Client: Which surface does this 64-residue minibinder cover on its target, a bacterial PTS EIIA type-2 domain-containing protein?

Target: MIGGLMTLGWFRKKDGKAAAPSGSSKPSSPNPTGSSNGIRLGNLLSDELVLWLPAGKSKDQLIELLIERLCKIKKLGESKRLLSKILEREQGMSTTLDTGLSIPHARIEGLDSISAVFGLIPQGLADPKQPDIVIRAMCVFFTPMRQEMFQQHLYLLRGVSALFQPAFIDDLLKKKTPGEVIAYIEGRESA

Starting binder: MDERELIDELLEGLRNMDFDKEEEELLQKLEDYKYSDEFYEIIKKNDNLFDDMIFRYIKNLRKQ

This is the structural model for those sequences.
């Protein structure tokens, strides 16, 4: 019973007075190959996994560019399968929020760890399914299908959705290097 | 213990959504099998629909 009430932080943050923090205080171990409890987007990114995406491409083409980069850097040999899974998921509700963040994501059988890649879209891109929403940032991520990754998948979705408000994306678009982008994300995830 | 609380809060949040028949049927099945290994197998077999339900919930929270 002591510590570990992480669910309160997940769903019940609206009116909670002095909402009890979950018991998680720090990572339990180094993260050399994969994720651990409390995975944050900044921990998943590196300079090679942050891109400024080109103008004149469709949403699907930008997703493909990000997945190809992710597969190259993380040595994932299945970019076509990962793209297919994302596009299959996107046939349902669009993962683009009215804040300008798109979060194409999928759960993948056989994946060892959570993997993510991040793109900024300075020119903006109208979301095909929600034409009044302009995508300015895109976070593509994949989560292992394994049972123990369930909580982290939900946590990442909620956390990234909550973090990337329009003003946050405005600030990211002013950055000039991947390191500045990652540091800004990490600083706000730590707050 | 924390996993069970997470499952309870997740299902409670989804129950407050206005889902269609297919979504409602999946939700009912998840509620029936919560705390069991079958819970995760049901999610796996309905991965895209379940994720749509989660993301719709997240979008709904943002509107409030």
């Amino acid at each position: 019973m002591i510590g570990g009430l992480m669910t309160l932080g997940w769903f019940r943050k609206k009116d909670g007075k002095a909402a009890a923090p979950s018991g998680s205080s720090k990572p339990s171990s180094p993260n050399p190959t994969g994720s651990s409890n409390g995975i944050r987007l900044g921990n998943l990114l590196s300079d090679e996994l942050v891109l400024w995406l080109p103008a004149g491409k469709s949403k699907d083409q930008l997703i493909e560019l990000l997945i190809e980069r992710l597969c190259k850097i993380k040595k994932l040999g299945e970019s076509k399968r990962l793209l297919s899974k994302i596009l299959e998921r996107e046939q349902g509700m669009s993962t683009t929020l009215d804040t300008g963040l798109s979060i194409p994501h999928a759960r993948i059988e056989g994946l060892d760890s959570i993997s993510a890649v991040f793109g900024l879209i300075p020119q903006g891109l109208a979301d095909p399914k929600q034409p009044d929403i302009v995508i300015r940032a895109m976070c593509v991520f994949f989560t292992p299908m394994r049972q123990e990754m369930f909580q982290q998948h939900l946590y990442l979705l909620r956390g990234v959705s909550a973090l990337f408000q329009p003003a946050f994306i405005d600030d990211l678009l002013k950055k000039k290097t991947p390191g500045e982008v990652i540091a800004y994300i990490e600083g706000r995830e730590s707050a | 213990m924390d996993e069970r609380e997470l499952i309870d809060e997740l299902l409670e949040g989804l129950r407050n959504m206005d889902f269609d028949k297919e979504e409602e049927e999946l939700l009912q099945k998840l509620e029936d099998y919560k705390y069991s290994d079958e819970f995760y197998e049901i999610i796996k077999k309905n991965d895209n629909l379940f994720d749509d339900m989660i993301f719709r919930y997240i979008k709904n929270l943002r509107k409030q």

Consultant: It covers a hydrophobic patch around the target's Phe150 and Leu154, the Met93 to Asp98 loop, and nearby Arg89, His105 and Arg107. All structures and binding effects here are computed predictions, not laboratory measurements. Three-letter names refer to the target unless I assign them to the binder.

Client: In the first round, how does changing the binder's glutamate 12 to tryptophan and aspartate 51 to isoleucine alter recognition?

Consultant: Predicted recognition is about unchanged, so the starting design stays. Position 12 loses its salt bridge to Arg12 and finds no stable partner. Isoleucine rests against Arg89 and Arg107, giving up the aspartate's salt bridge to Arg89 and hydrogen bond to His105. Those polar links appear dispensable in this combination.

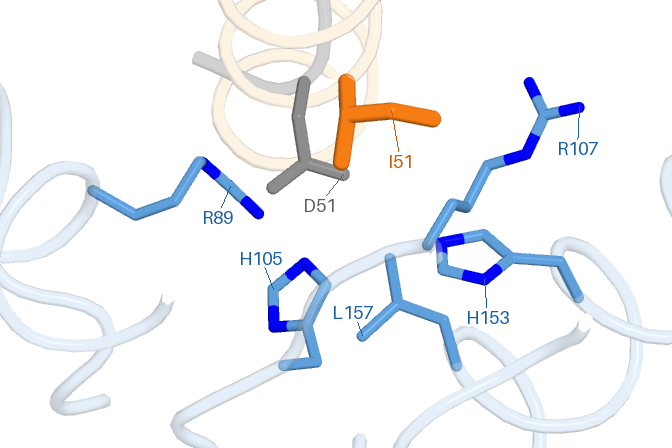
Aspartate 51 to isoleucine near target Arg89, His105 and Arg107, with the old side chain gray, the new one orange and target residues blue. Each close-up shows one of several predicted models, with close polar atoms joined by dashes; the discussion ignores those that don't recur across predictions.

Client: Would methionine 1 to phenylalanine, leucine 6 to histidine, phenylalanine 50 to tyrosine and phenylalanine 55 to histidine make a stronger or weaker candidate?

Consultant: Weaker, the prediction suggests, so they are dropped. The binder shifts, and positions 1 and 6 meet Tyr155, but 6 and 50 leave Phe150, while 55 loses Leu97, Ile103, His105 and Leu157. More polar side chains probably suit these largely greasy surfaces poorly.

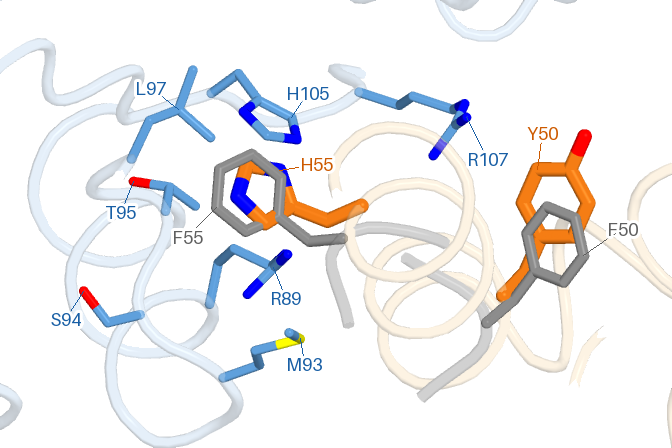
Phenylalanine 55 to histidine and phenylalanine 50 to tyrosine, with target Met93, Thr95 and Arg107.

Client: Is changing glutamate 3 to asparagine and leucine 10 to threonine neutral for predicted binding?

Consultant: Yes, roughly neutral as modelled, and neither is kept. Position 3 stays peripheral, and the smaller threonine loses leucine's contacts with Trp10, Phe11 and Phe150. The binder shifts so that its Glu9 and Ile58 reach the target's Arg158, which may compensate.

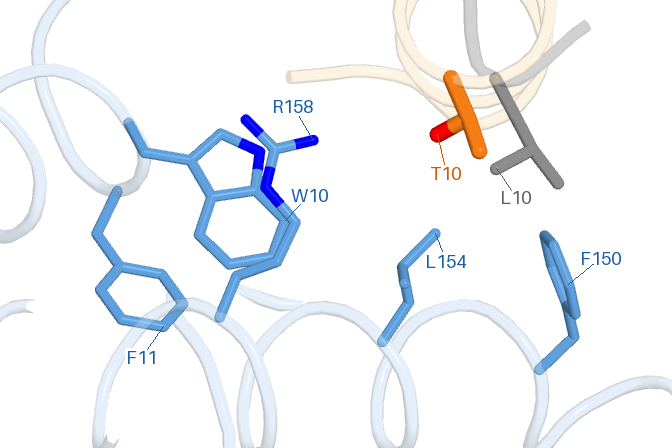
Leucine 10 to threonine, with target Trp10, Phe11, Phe150 and Leu154.

Client: With tyrosine 40 to histidine, phenylalanine 55 to methionine, lysine 59 to arginine and leucine 61 to isoleucine, is it predicted to bind less or more avidly?

Consultant: More avidly, by prediction, making this the best design so far. Histidine keeps tyrosine's neighbours, Gln147 and Phe150, and flexible methionine retains Thr95, His105 and Leu157. Arginine hydrogen-bonds to the backbone of both Ser94 and Thr96, where lysine bonded only to Ser94, and isoleucine picks up Leu8. A better grip on the loop may help, but no substitution is isolated.

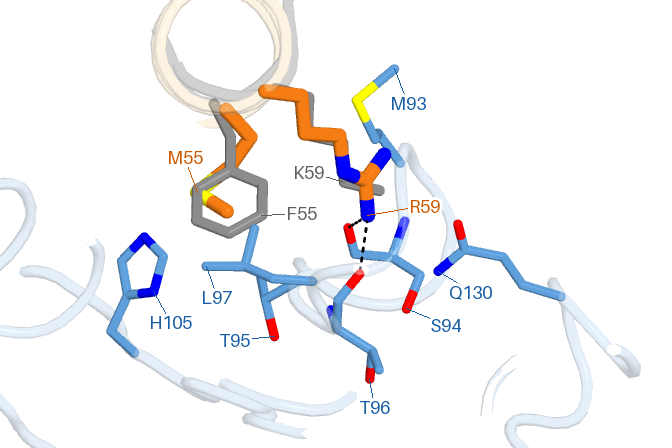
Phenylalanine 55 to methionine and lysine 59 to arginine, with target Ser94, Thr95, Thr96 and His105.

Client: Does changing glutamate 3 to aspartate and leucine 6 to phenylalanine favour modelled binding or disfavour it?

Consultant: It favours predicted binding, and both join the best design so far. Position 3 only grazes Gln151. Position 6 leaves Trp10 but adds Phe150 and Tyr155 to Gln151 and Leu154, and the binder's Leu10 settles against the same patch. The larger ring plausibly fills this aromatic, hydrophobic surface better.

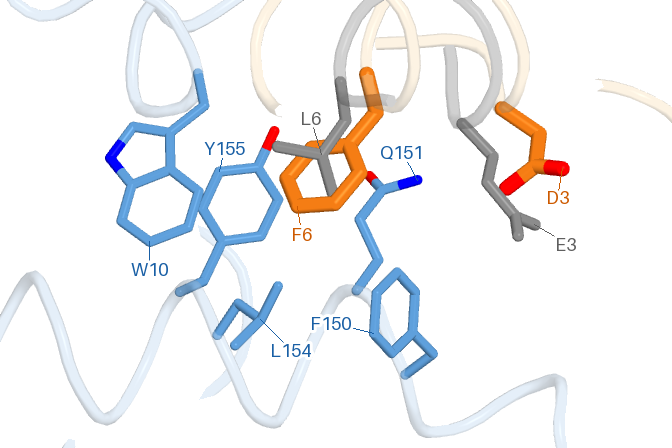
Leucine 6 to phenylalanine and glutamate 3 to aspartate, with target Phe150, Gln151, Leu154 and Tyr155.

Client: How do aspartate 2 to glutamate and tyrosine 57 to phenylalanine alter recognition?

Consultant: Computed recognition is much the same, so neither is adopted. Position 2 remains at the fringe, and the ring at 57 moves from Trp10 to Phe11. Exchanging one aromatic neighbour for another seems an even trade.

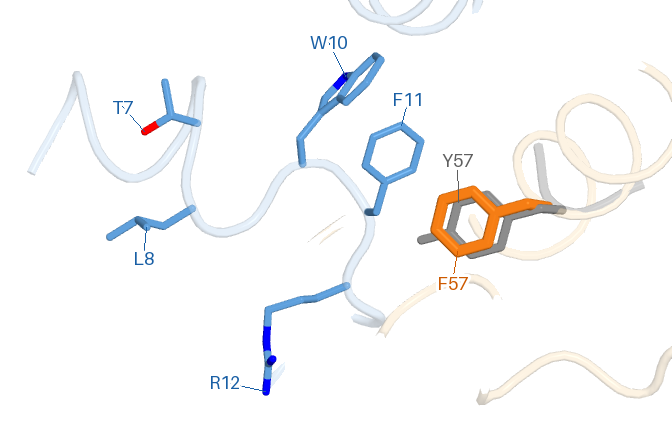
Tyrosine 57 to phenylalanine, with target Trp10 and Phe11.

Client: Would phenylalanine 6 to tyrosine, asparagine 48 to histidine and isoleucine 54 to valine give a stronger or weaker candidate?

Consultant: Far weaker in the prediction, and they are discarded. Tyrosine keeps Phe150 and Gln151 but exchanges Leu154 and Tyr155 for Phe11. Histidine leans on Glu88, and valine retains isoleucine's partners, Trp10 and Leu154. The added hydroxyl may be awkward to bury, or valine may fill its space less well; this round cannot separate the causes.

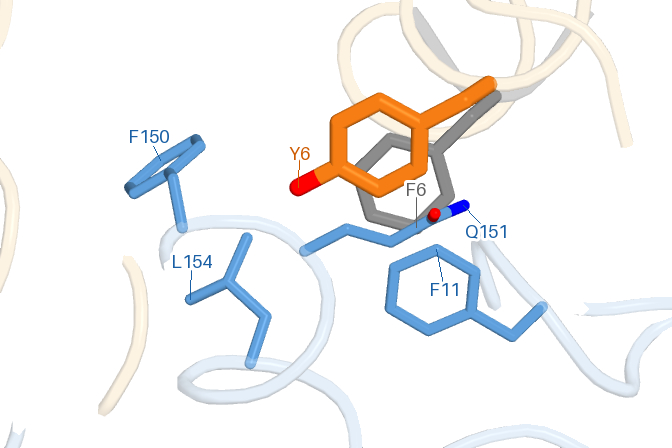
Phenylalanine 6 to tyrosine, with the old binder overlaid on the new pose beside target Phe11, Phe150 and Gln151.

Client: Is it neutral to revert phenylalanine 6 to leucine, histidine 40 to tyrosine, methionine 55 to phenylalanine and arginine 59 to lysine?

Consultant: No, it's predicted to be detrimental, so the best design so far stands. Position 6 loses Phe150, as do the binder's Leu10 and Phe39, and position 59 loses its bond to Thr96. New hydrogen bonds from 40 to Gln151 and 59 to Gln130, and broader contact at 55, apparently cannot make up for that.

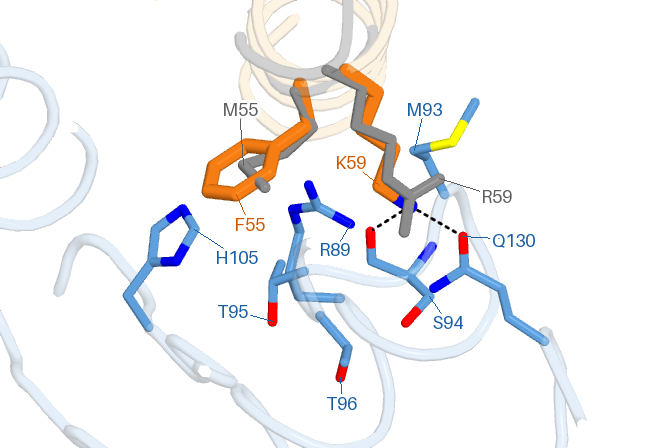
Methionine 55 to phenylalanine and arginine 59 to lysine, with target Ser94, Thr96, His105 and Gln130.

Client: With aspartate 3 to glutamine and arginine 59 to tyrosine, is predicted binding less or more avid than in the best design so far?

Consultant: About equally avid, as modelled, so neither carries forward. Position 3 still only brushes Gln151. Tyrosine loses the Ser94 bond but keeps Met93 and Thr96, adding contact with Leu97 and a hydrogen bond to Gln130. A positive charge at 59 therefore seems optional.

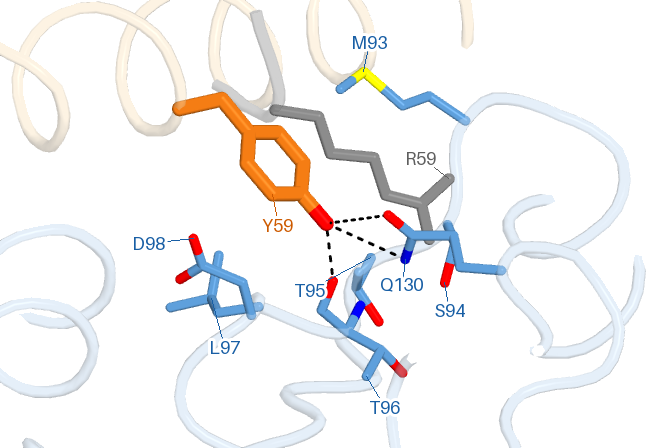
Arginine 59 to tyrosine, with target Met93, Thr96, Leu97 and Gln130.

Client: Do glycine 13 to lysine, serine 36 to valine and lysine 44 to asparagine favour computed binding or disfavour it?

Consultant: They favour it in the prediction, and all enter the best design so far. Positions 13 and 36 make little or no contact. Position 44 stays against Met145 and trades a salt bridge with Glu109 for a hydrogen bond to Arg107, while the binder's Asp47 regains its salt bridge to that arginine. Removing a positive charge nearby may help, as may replacing a glycine within a helix.

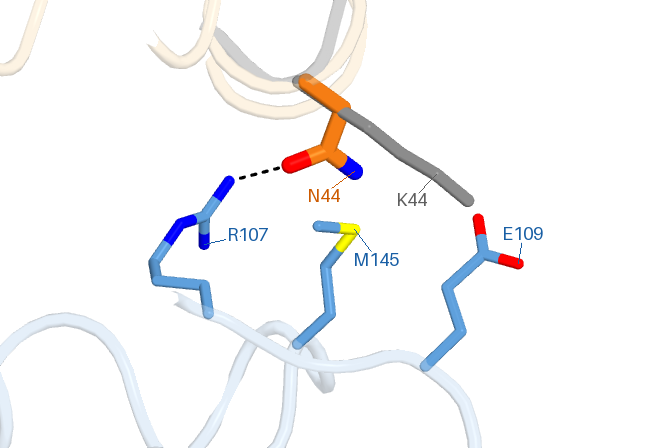
Lysine 44 to asparagine, with target Arg107, Glu109 and Met145.

Client: What happens to recognition with phenylalanine 6 to leucine, glutamate 9 to tyrosine, lysine 13 to valine and aspartate 47 to tryptophan?

Consultant: Predicted recognition worsens sharply, and none is kept. Leucine loses Leu154 and Tyr155, position 9 stays marginal, and valine reaches Phe11. Tryptophan lies against Arg107, Phe150 and His153 but cannot form aspartate's salt bridge. Losing that charge pair and the ring at 6 are plausible causes.

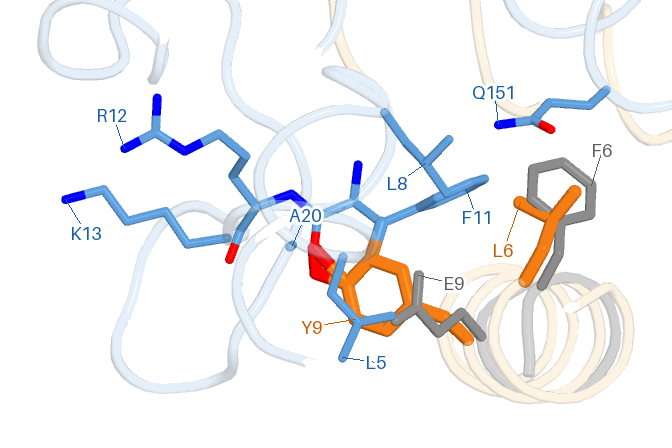
Phenylalanine 6 to leucine and glutamate 9 to tyrosine, with target Phe11, Arg12 and Gln151.

Client: Is the candidate stronger or weaker with aspartate 3 to serine, asparagine 44 to leucine and phenylalanine 50 to isoleucine?

Consultant: Weaker, as computed, so these are set aside. In the best design so far, position 3 hydrogen-bonds to Gln151, which serine does not. Leucine keeps Met145, but the links from 44 and 47 to Arg107 disappear. Isoleucine only skims Phe150, where the ring sat against it. Any of these losses could contribute.

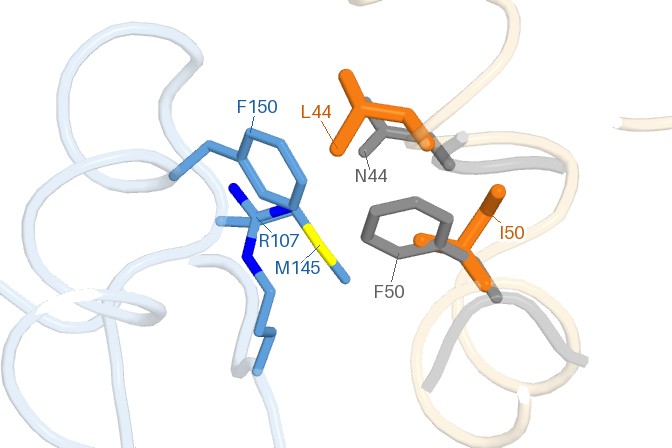
Asparagine 44 to leucine and phenylalanine 50 to isoleucine, with target Arg107, Met145 and Phe150.

Client: Are aspartate 3 to phenylalanine and glutamate 5 to isoleucine neutral together?

Consultant: No, they're expected to be detrimental and are left out. Gln151 loses its hydrogen bonds to position 3 and to the backbone of the binder's Met1. Position 5, formerly just brushing Lys14, has no lasting partner. Both greasy side chains probably remain exposed to water.

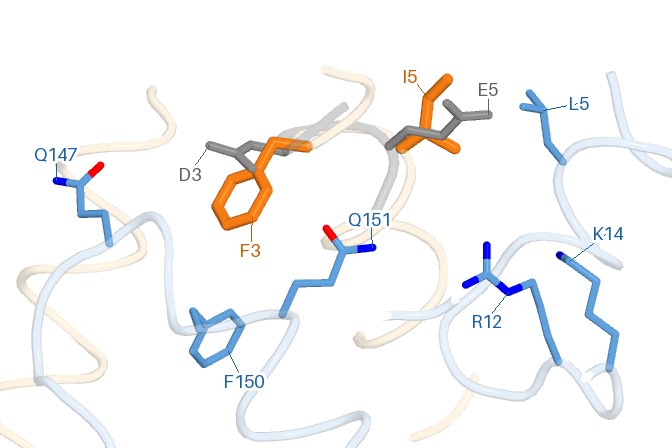
Aspartate 3 to phenylalanine and glutamate 5 to isoleucine, with target Lys14, Gln147 and Gln151.

Client: Is it predicted to bind less or more avidly with phenylalanine 6 to asparagine, arginine 56 to valine, isoleucine 61 to tyrosine and arginine 62 to serine?

Consultant: Much less avidly, by prediction, so nothing is retained. The binder shifts, and small, polar asparagine keeps only Phe150 among the ring's partners. Serine meets Ser161 but forfeits the Asp98 salt bridge and Gln165 hydrogen bond. Positions 56 and 61 still touch Met93 and Arg158 respectively, so 6 and 62 are the likelier causes.

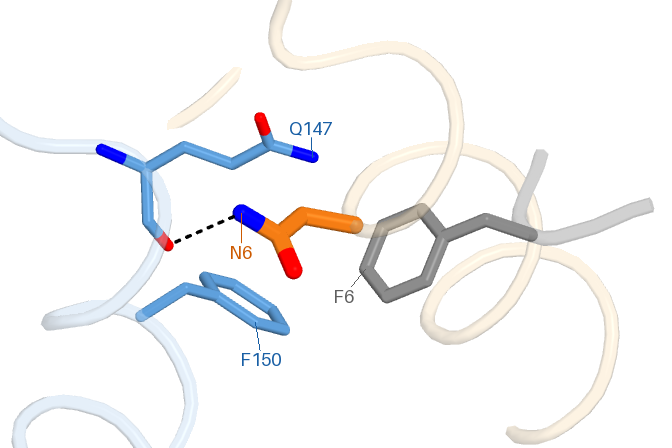
Phenylalanine 6 to asparagine, with the old binder overlaid on the new pose beside target Gln147 and Phe150.

Client: Do aspartate 47 to asparagine, aspartate 51 to tryptophan and aspartate 52 to tryptophan favour predicted binding or disfavour it?

Consultant: They strongly disfavour modelled binding and are rejected. The salt bridges from 47 to Arg107 and from 51 and 52 to Arg89 all vanish. The ring at 51 spreads as far as Phe150 and Leu154, and that at 52 covers Gly92 and Met93. Since losing the acid at 51 is tolerated in the first round, the likely trouble is removing the whole acidic cluster, adding so much bulk, or both.

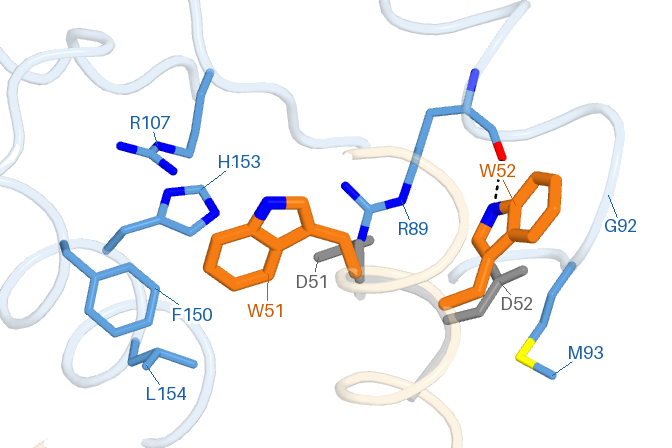
Aspartate 51 to tryptophan and aspartate 52 to tryptophan, with target Arg89, Met93, Arg107 and Phe150.

Client: Which design is best overall?

Consultant: The one combining the substitutions of rounds four, five and ten. Its predicted binding is far better than the starting design's, and its interface is modelled with confidence.

Final binder: MDDREFIDELLEKLRNMDFDKEEEELLQKLEDYKYVDEFHEIINKNDNLFDDMIMRYIRNIRKQ

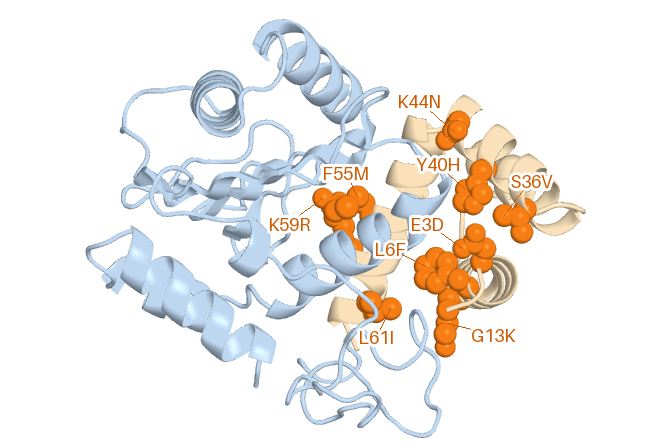
The whole final complex, with the target pale blue, the binder pale orange and side chains that differ from the start as orange spheres.

Client: So what does this target want from a binder?

Consultant: The predictions favour hydrophobic cover for the target's Phe150 and Leu154 patch, from binder Phe6 supported by Leu10, Phe39, Phe50 and Ile54. They favour acids at binder positions 47 and 52, less critically 51, facing the target's Arg107 and Arg89, with a neutral hydrogen-bonding residue at 44. Along the target's loop, they favour binder Met55, a long hydrogen-bond donor such as arginine or tyrosine at 59, and binder Arg62 opposite target Asp98.

They argue against smaller or more polar residues at 6, greasy residues at the peripheral positions 3 and 5, and tryptophans in the acidic cluster. Because the substitutions come in groups, each single-position preference remains an inference.